A minibinder against a Streptomyces DNA-binding response regulator

The starting design is a helical minibinder of 94 residues that lays its second and third helices against a DNA-binding response regulator from Streptomyces, with its fourth helix also reaching the surface. All the structures and changes in binding described here are computed, and none has been checked by measurement.

Target sequence: MPVEHRQARALRVLLDPPNPALALQLGLVPDIEVVRDLTARPAVALVEEVAAVTALLEEDPECRILVLTGSAHPGLAAAALDAGAAGLILRDGPIEDLADAIRRASMGETVVDPALG

Starting binder sequence: NEDANVTPEEKARQERNFLAAKKEAKRLMREIFDEATKGKGTDKRKKALIDLVDNLMDENYDFVRRQKKLSLSELVDRMVKAFLNIPEVQALLQ

Predicted structure:
Amino acid sequence: MPVEHRQARALRVLLDPPNPALALQLGLVPDIEVVRDLTARPAVALVEEVAAVTALLEEDPECRILVLTGSAHPGLAAAALDAGAAGLILRDGPIEDLADAIRRASMGETVVDPALG
Amino acid sequence: NEDANVTPEEKARQERNFLAAKKEAKRLMREIFDEATKGKGTDKRKKALIDLVDNLMDENYDFVRRQKKLSLSELVDRMVKAFLNIPEVQALLQ
Repeated sequence: MPVEHRQARALRVLLDPPNPALALQLGLVPDIEVVRDLTARPAVALVEEVAAVTALLEEDPECRILVLTGSAHPGLAAAALDAGAAGLILRDGPIEDLADAIRRASMGETVVDPALG
Repeated sequence: NEDANVTPEEKARQERNFLAAKKEAKRLMREIFDEATKGKGTDKRKKALIDLVDNLMDENYDFVRRQKKLSLSELVDRMVKAFLNIPEVQALLQ
């Protein structure tokens, strides 16, 4: 265990579909690294549709997936969790809240923004 | 109103920091373009890359200018890394 307490490794995050503005904002968060695709084995993926959750889990069953939404829709949180997502988060909220959701999802928590639940 | 609580001096400093970060990020991206294309990249593709960087920086002006915990060099290094992970940027570097 030679480096166990030296420093935390960056959380690898995939954006699917690509989102350049969000990639810039997350890239400025010190413990987050945006990656290009699944070959980098992201810890967390951010998707914009529930259908993408199933597709990603078929390719990487260990990836934690957060669904981003612009607004509350009845049943969306339940549908996302039923598809296997780790949670549902507002797309347009403060980047610090999204970063916290990413950290919690990477640790195995289920994360649903209170405004969406 | 974020401007209501910011002194003129602090506002000017944030603007200078943003412009310095954008200028340095664009300089580094030009170097990366030349290196990746081995000097054979077209002016049109190089301009497209720099315009993309310019637009992303401008679209995120408020977020970038308010970064207080990062030195200028650290801010720029992270921005360049983020740009390199954008598929449109990678397509322009090929």

Much of the site is a helical stretch of the target. From the binder's second helix, Leu56 rests on target Pro20, Asn60 lies against Leu24 and hydrogen-bonds to Gln25, and Phe63 meets Gln25, Leu28 and Ile95. Binder Gln67, Leu75 and Arg78 also gather around target Leu28, while binder Met79 and Phe83 cover Leu24.

Beyond that helix, binder Arg78 hydrogen-bonds to the backbone of target Pro30, and binder Asn85 to that of Val34. Binder Ile86 and Pro87 touch target Pro20 and Pro18, respectively, and binder Gln90 pairs with target Arg36.

Trial 1 swaps leucine 56 to tyrosine in the binder, and the result is predicted to bind more poorly than the start. Leucine gives target Pro20 a nonpolar partner of moderate size. With tyrosine, the binder can no longer be placed reliably, so there are no new contacts to read. A longer, rigid ring may simply not fit here.

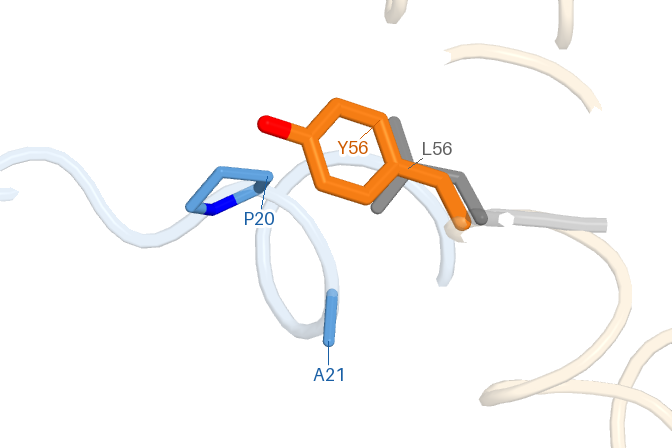
Leucine 56 to tyrosine, with the old side chain in gray, the new one in orange, and target Pro20 and Ala21 in blue. These views use one predicted model apiece and draw its polar contacts as dashes; a bond that most other predictions lack is treated as absent in the text.

In trial 2, the predicted effect of leucine 56 to lysine is to weaken binding. Again the model settles on no clear arrangement. Lysine is flexible, so bulk is a less likely explanation, and I suspect that its charged, unbranched chain is a poor substitute for leucine against the ring of target Pro20.

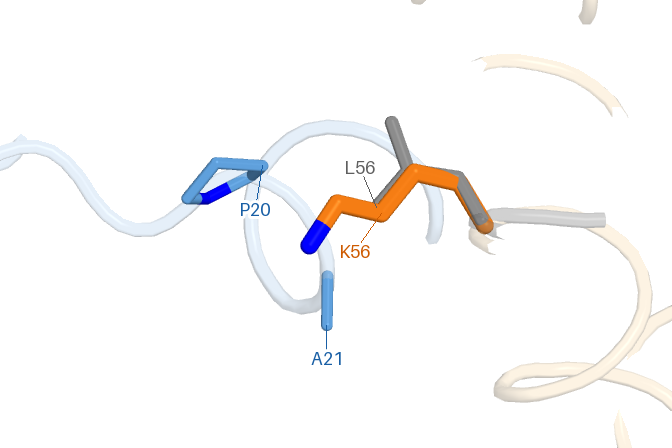
Leucine 56 to lysine, beside target Pro20 and Ala21.

Trial 3, glutamine 90 to arginine, comes out as a large predicted regression from the start. The glutamine, on the fourth helix, lies along target Arg36 and hydrogen-bonds to it. The variant has no dependable placement, but arginine would bring a positive charge up to another and cannot accept the hydrogen bond, which plausibly accounts for the loss.

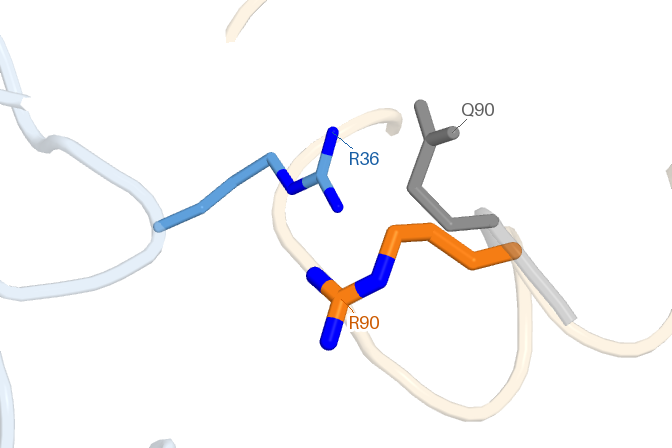
Glutamine 90 to arginine, shown with target Arg36.

Trial 4 evaluates alanine 82 to leucine, and the resulting binder is modelled as far looser than the start. This third-helix alanine only grazes target Ala23, Leu24 and Gly27, and the leucine version yields no trustworthy complex. Light contact need not mean spare room: the helices probably approach too closely for a leucine to fit between them.

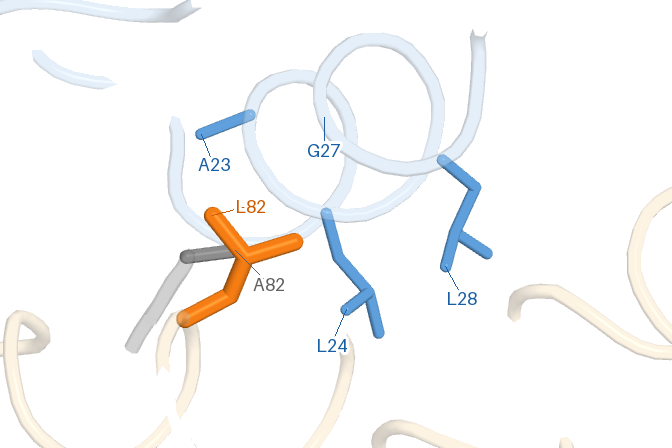
Alanine 82 to leucine, with target Ala23, Leu24, Gly27 and Leu28.

For trial 5, glutamine 90 to serine, predicted affinity is about level with the start. Serine keeps the hydrogen bond to target Arg36 while giving up the packing against it, which suggests that the polar interaction is the part that matters. With no clear gain, glutamine stays.

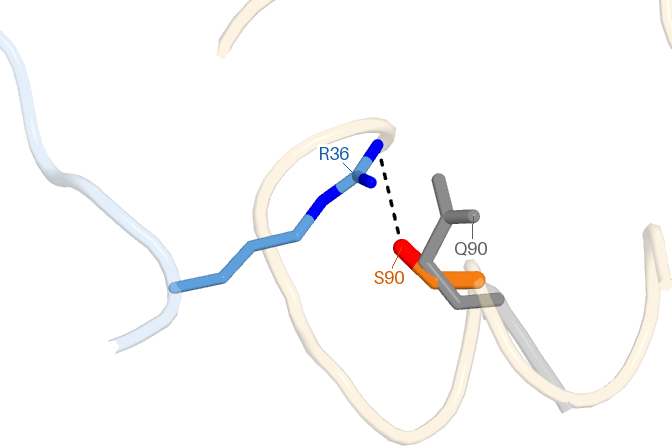
Glutamine 90 to serine, shown with target Arg36.

In trial 6, with asparagine 60 to leucine, the modelled interaction suffers. Asparagine both touches target Leu24 and hydrogen-bonds to Gln25. Leucine is similar in size, but its side chain cannot form that bond. This is a likely cause, though the variant's position on the target is too uncertain to confirm it.

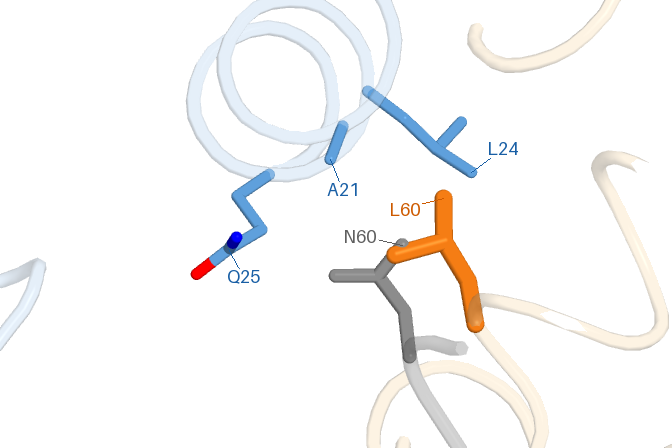
Asparagine 60 to leucine, near target Ala21, Leu24 and Gln25.

Trial 7 swaps serine 73 to aspartate, giving what is predicted to be a better binder than the start. Neither residue makes lasting contact with the target, so the contacts do not explain the gain. Aspartate often stabilizes the beginning of a helix and might do so for the third helix, but that is conjecture. Asp73 is carried forward in the best design so far.

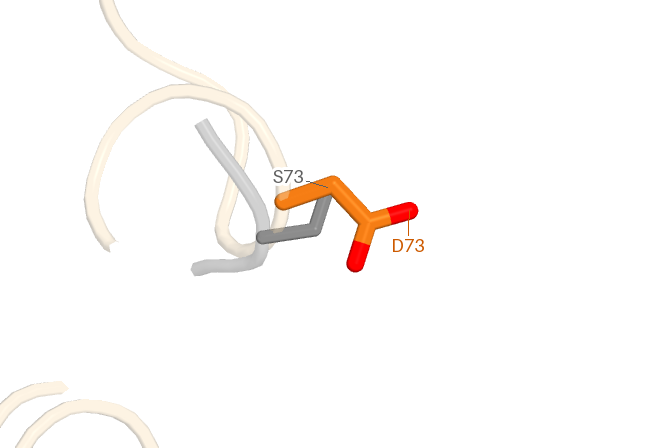
Serine 73 to aspartate, with no target residue near enough to be drawn.

In trial 8, arginine 78 to methionine is computed to weaken binding sharply relative to the Asp73 design. There, the arginine reaches from the third helix across target Leu28 and Pro30 and hydrogen-bonds to the backbone of Val29 and Pro30. Methionine can mimic the nonpolar stem but has no donors for backbone carbonyls, which may be why no well-defined complex emerges.

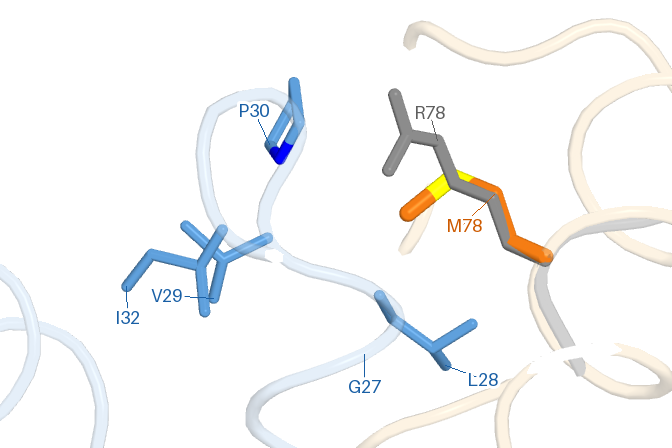
Arginine 78 to methionine, overlaid on the earlier design's pose, with target Gly27, Leu28, Val29, Pro30 and Ile32.

Trial 9, isoleucine 86 to valine, is a predicted step back from the best design so far. This residue sits in the loop after the third helix, and both versions touch target Pro20. Since the partner is unchanged, I can only infer that valine, one carbon smaller, covers the proline less fully.

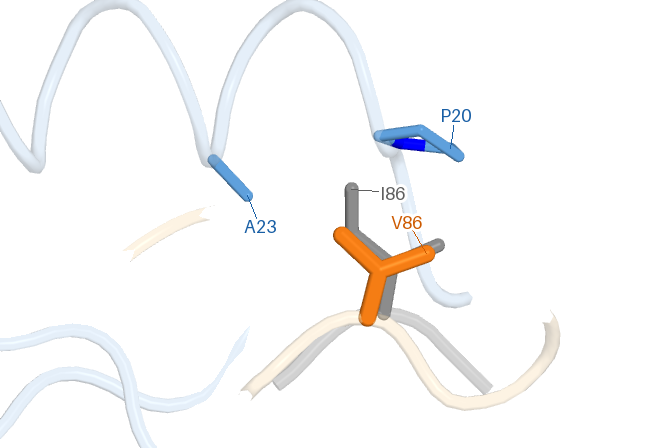
Isoleucine 86 to valine, beside target Pro20 and Ala23.

Trial 10 tests leucine 56 to tryptophan, and this binder is expected to hold the target far more loosely than the best design so far. The leucine's contact with target Pro20 gives way to a complex too uncertain to interpret. Taken with tyrosine and lysine, this suggests a space suited to a compact aliphatic group, where the biggest ring costs most.

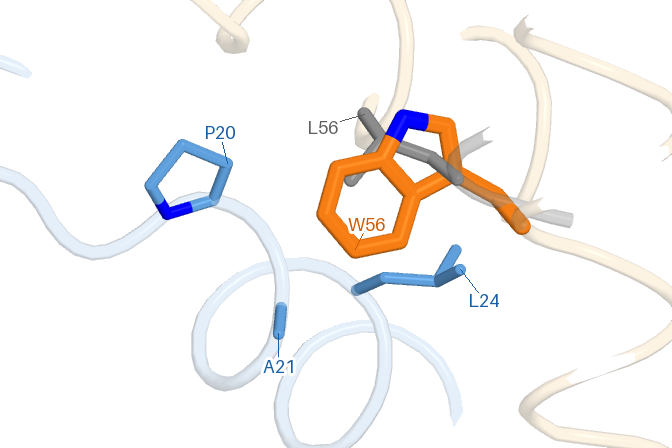
Leucine 56 to tryptophan, with target Pro20, Ala21 and Leu24.

Trial 11, arginine 78 to glutamine, brings a large loss of predicted affinity against the best design so far. The variant finds no reliable seat on the target. Glutamine can donate hydrogen bonds, so polarity alone seems insufficient, and engaging the backbone of target Val29 and Pro30 probably takes arginine's reach, its charge or both.

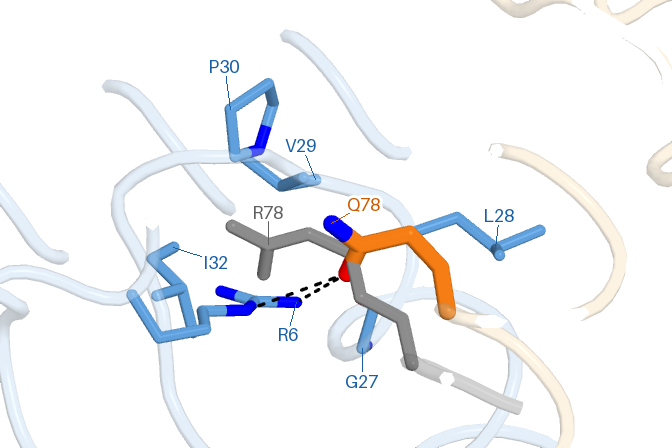
Arginine 78 to glutamine, with target residues including Leu28, Val29 and Pro30.

In trial 12, with leucine 52 to phenylalanine, the modelled interaction benefits greatly. The leucine, on the second helix, has no consistent contact with the target, whereas phenylalanine reaches target Pro20. Aromatic faces pair well with proline rings, a likely source of the gain. The interface also adjusts elsewhere, as binder Leu70 meets target Leu28 and binder Phe83 leaves Leu24. Phe52 joins Asp73 in the best design so far.

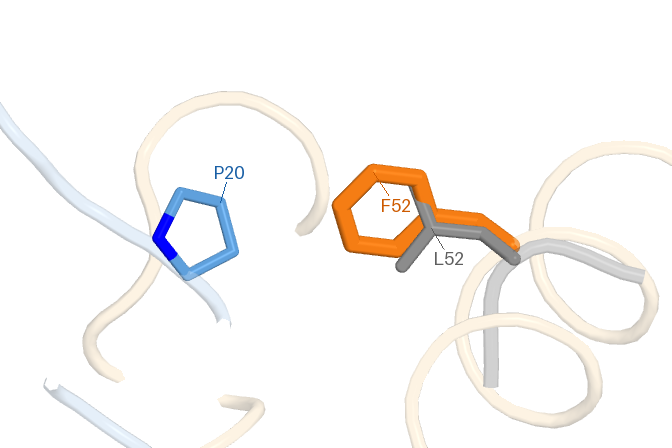
Leucine 52 to phenylalanine, shown with target Pro20.

Trial 13 swaps asparagine 60 to serine, and the prediction is a poorer binder than the Phe52 design. Serine keeps the hydrogen bond to target Gln25 but loses the contacts asparagine now makes with Ala21 and Leu24. Binder Phe83 returns to target Leu24, while binder Leu70 and Asn85 lose their packing against Leu28 and Val34, respectively. Read alongside the leucine swap, this implies that position 60 needs both a polar group and enough bulk.

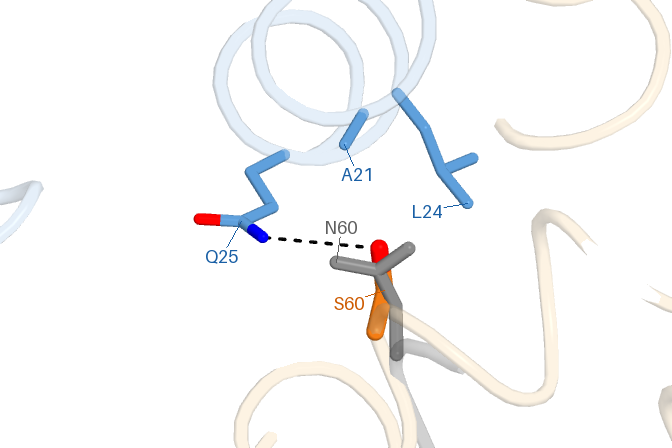
Asparagine 60 to serine, near target Ala21, Leu24 and Gln25.

In trial 14, the computed effect of phenylalanine 63 to isoleucine is to weaken binding relative to the best design so far. The ring spans target Gln25, Leu28 and Ile95, but isoleucine retains only Gln25. Binder Leu70 also slips off Leu28 as Phe83 regains target Leu24. The shorter side chain apparently cannot cover this hydrophobic patch.

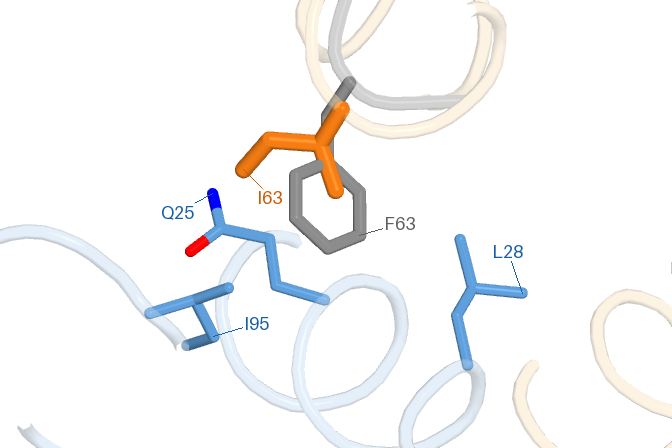
Phenylalanine 63 to isoleucine, with target Gln25, Leu28 and Ile95.

Trial 15 repeats alanine 82 to leucine, now with Phe52 and Asp73 present, and is a large predicted regression from the best design so far. Alanine still just brushes target Ala23, Leu24 and Gly27, and leucine again leaves the binder's placement unresolved. The intervening swaps seem to have opened no extra room.

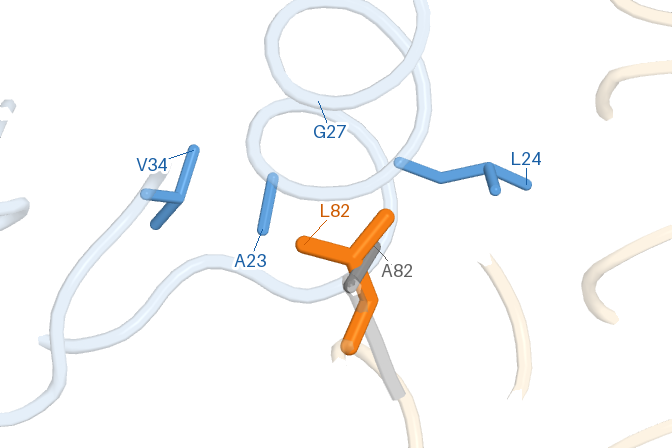
Alanine 82 to leucine, with target Ala23, Leu24, Gly27 and Val34.

Trial 16 evaluates asparagine 85 to valine, and the resulting binder is predicted to be tighter than the best design so far. This third-helix residue gives up its hydrogen bond to the backbone of target Val34 but stays against Val34 and Val35. Meanwhile, binder Arg78 gains a hydrogen bond to the backbone of target Gly27. A small nonpolar side chain probably suits the target's valines and costs less to bury than an amide, and the new arginine bond may help too. Val85 is kept.

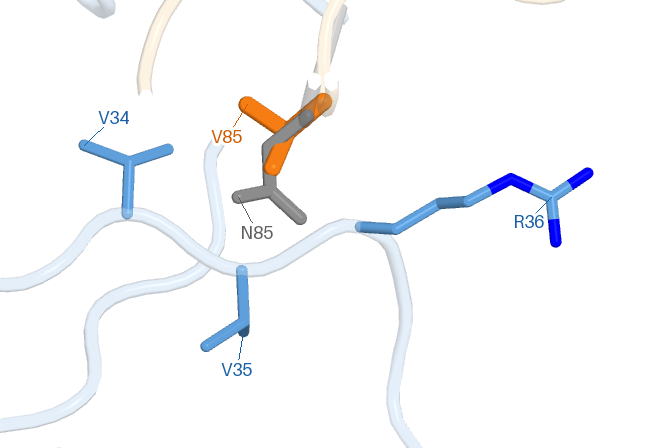
Asparagine 85 to valine, beside target Val34, Val35 and Arg36.

For trial 17, valine 85 to tyrosine, predicted affinity falls steeply from that new best. Tyrosine still touches target Val34 and Val35, and it adds contact with Arg36 and a hydrogen bond to Glu33, so the contacts alone do not explain the fall. Accommodating the large ring may introduce strain that outweighs them.

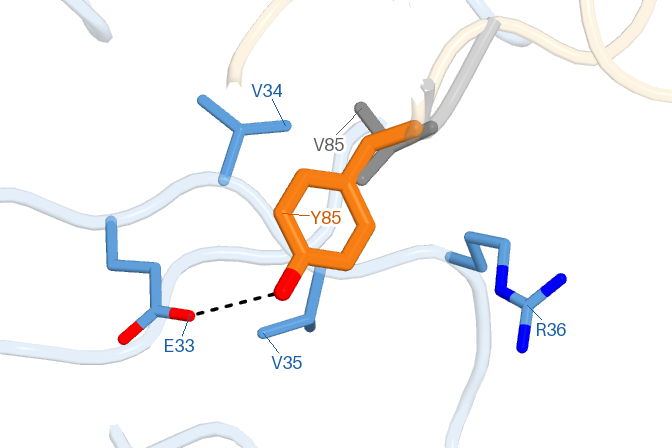
Valine 85 to tyrosine, with target Glu33, Val34, Val35 and Arg36.

In trial 18, with arginine 78 to phenylalanine, the modelled interaction suffers badly. In the best design so far, arginine lies over target Leu28 and Pro30 and bonds to the backbone of Gly27, Val29 and Pro30. The variant gives no credible bound arrangement, presumably because a ring offers nonpolar surface but nothing for those carbonyls.

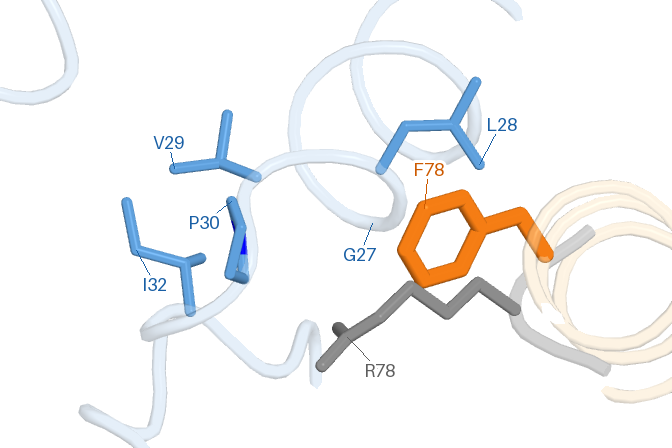
Arginine 78 to phenylalanine, overlaid on the earlier design's pose, with target Gly27, Leu28, Val29, Pro30 and Ile32.

The best design overall combines serine 73 to aspartate, leucine 52 to phenylalanine and asparagine 85 to valine. It is predicted to bind far better than the start, and its interface is modelled with confidence.

Final binder sequence: NEDANVTPEEKARQERNFLAAKKEAKRLMREIFDEATKGKGTDKRKKALIDFVDNLMDENYDFVRRQKKLSLDELVDRMVKAFLVIPEVQALLQ

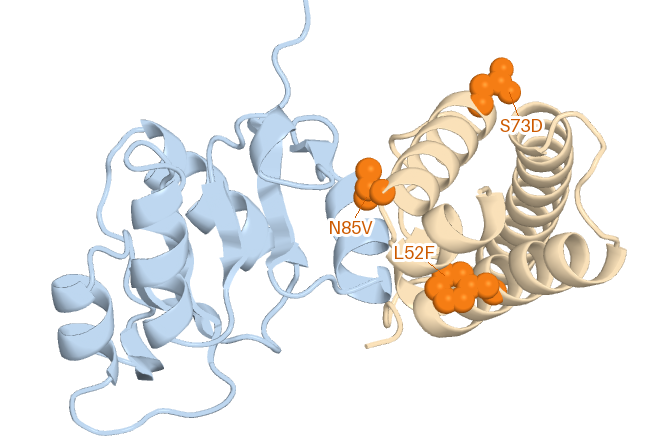
The whole final complex, with the target in pale blue, the binder in pale orange and the side chains that differ from the start as orange spheres.

For this target, the predictions favor closely fitted nonpolar cover over Pro20, Leu24 and Leu28. Around target Pro20, that means phenylalanine at binder position 52, leucine at 56 and isoleucine at 86. Target Leu28 takes the ring of binder Phe63, alongside Gln67, Leu70 and Leu75, while target Leu24 sits against binder Met79 and the small Ala82. A compact valine at binder position 85 suits target Val34 and Val35.

Among the binder's polar residues, the predictions strongly favor arginine at 78 to engage the target backbone, since every replacement tried there is very costly. They also favor asparagine at 60, which both packs and bonds to target Gln25, and a neutral hydrogen-bonding residue at 90, glutamine or serine, facing target Arg36. Aspartate at 73 is preferred for reasons the interface does not reveal. The things to avoid in the binder, by the same predictions, are large rings at 56 and 85, added bulk at 82, positive charge at 56 or 90, a purely nonpolar residue at 60, and smaller side chains at 60, 63 and 86.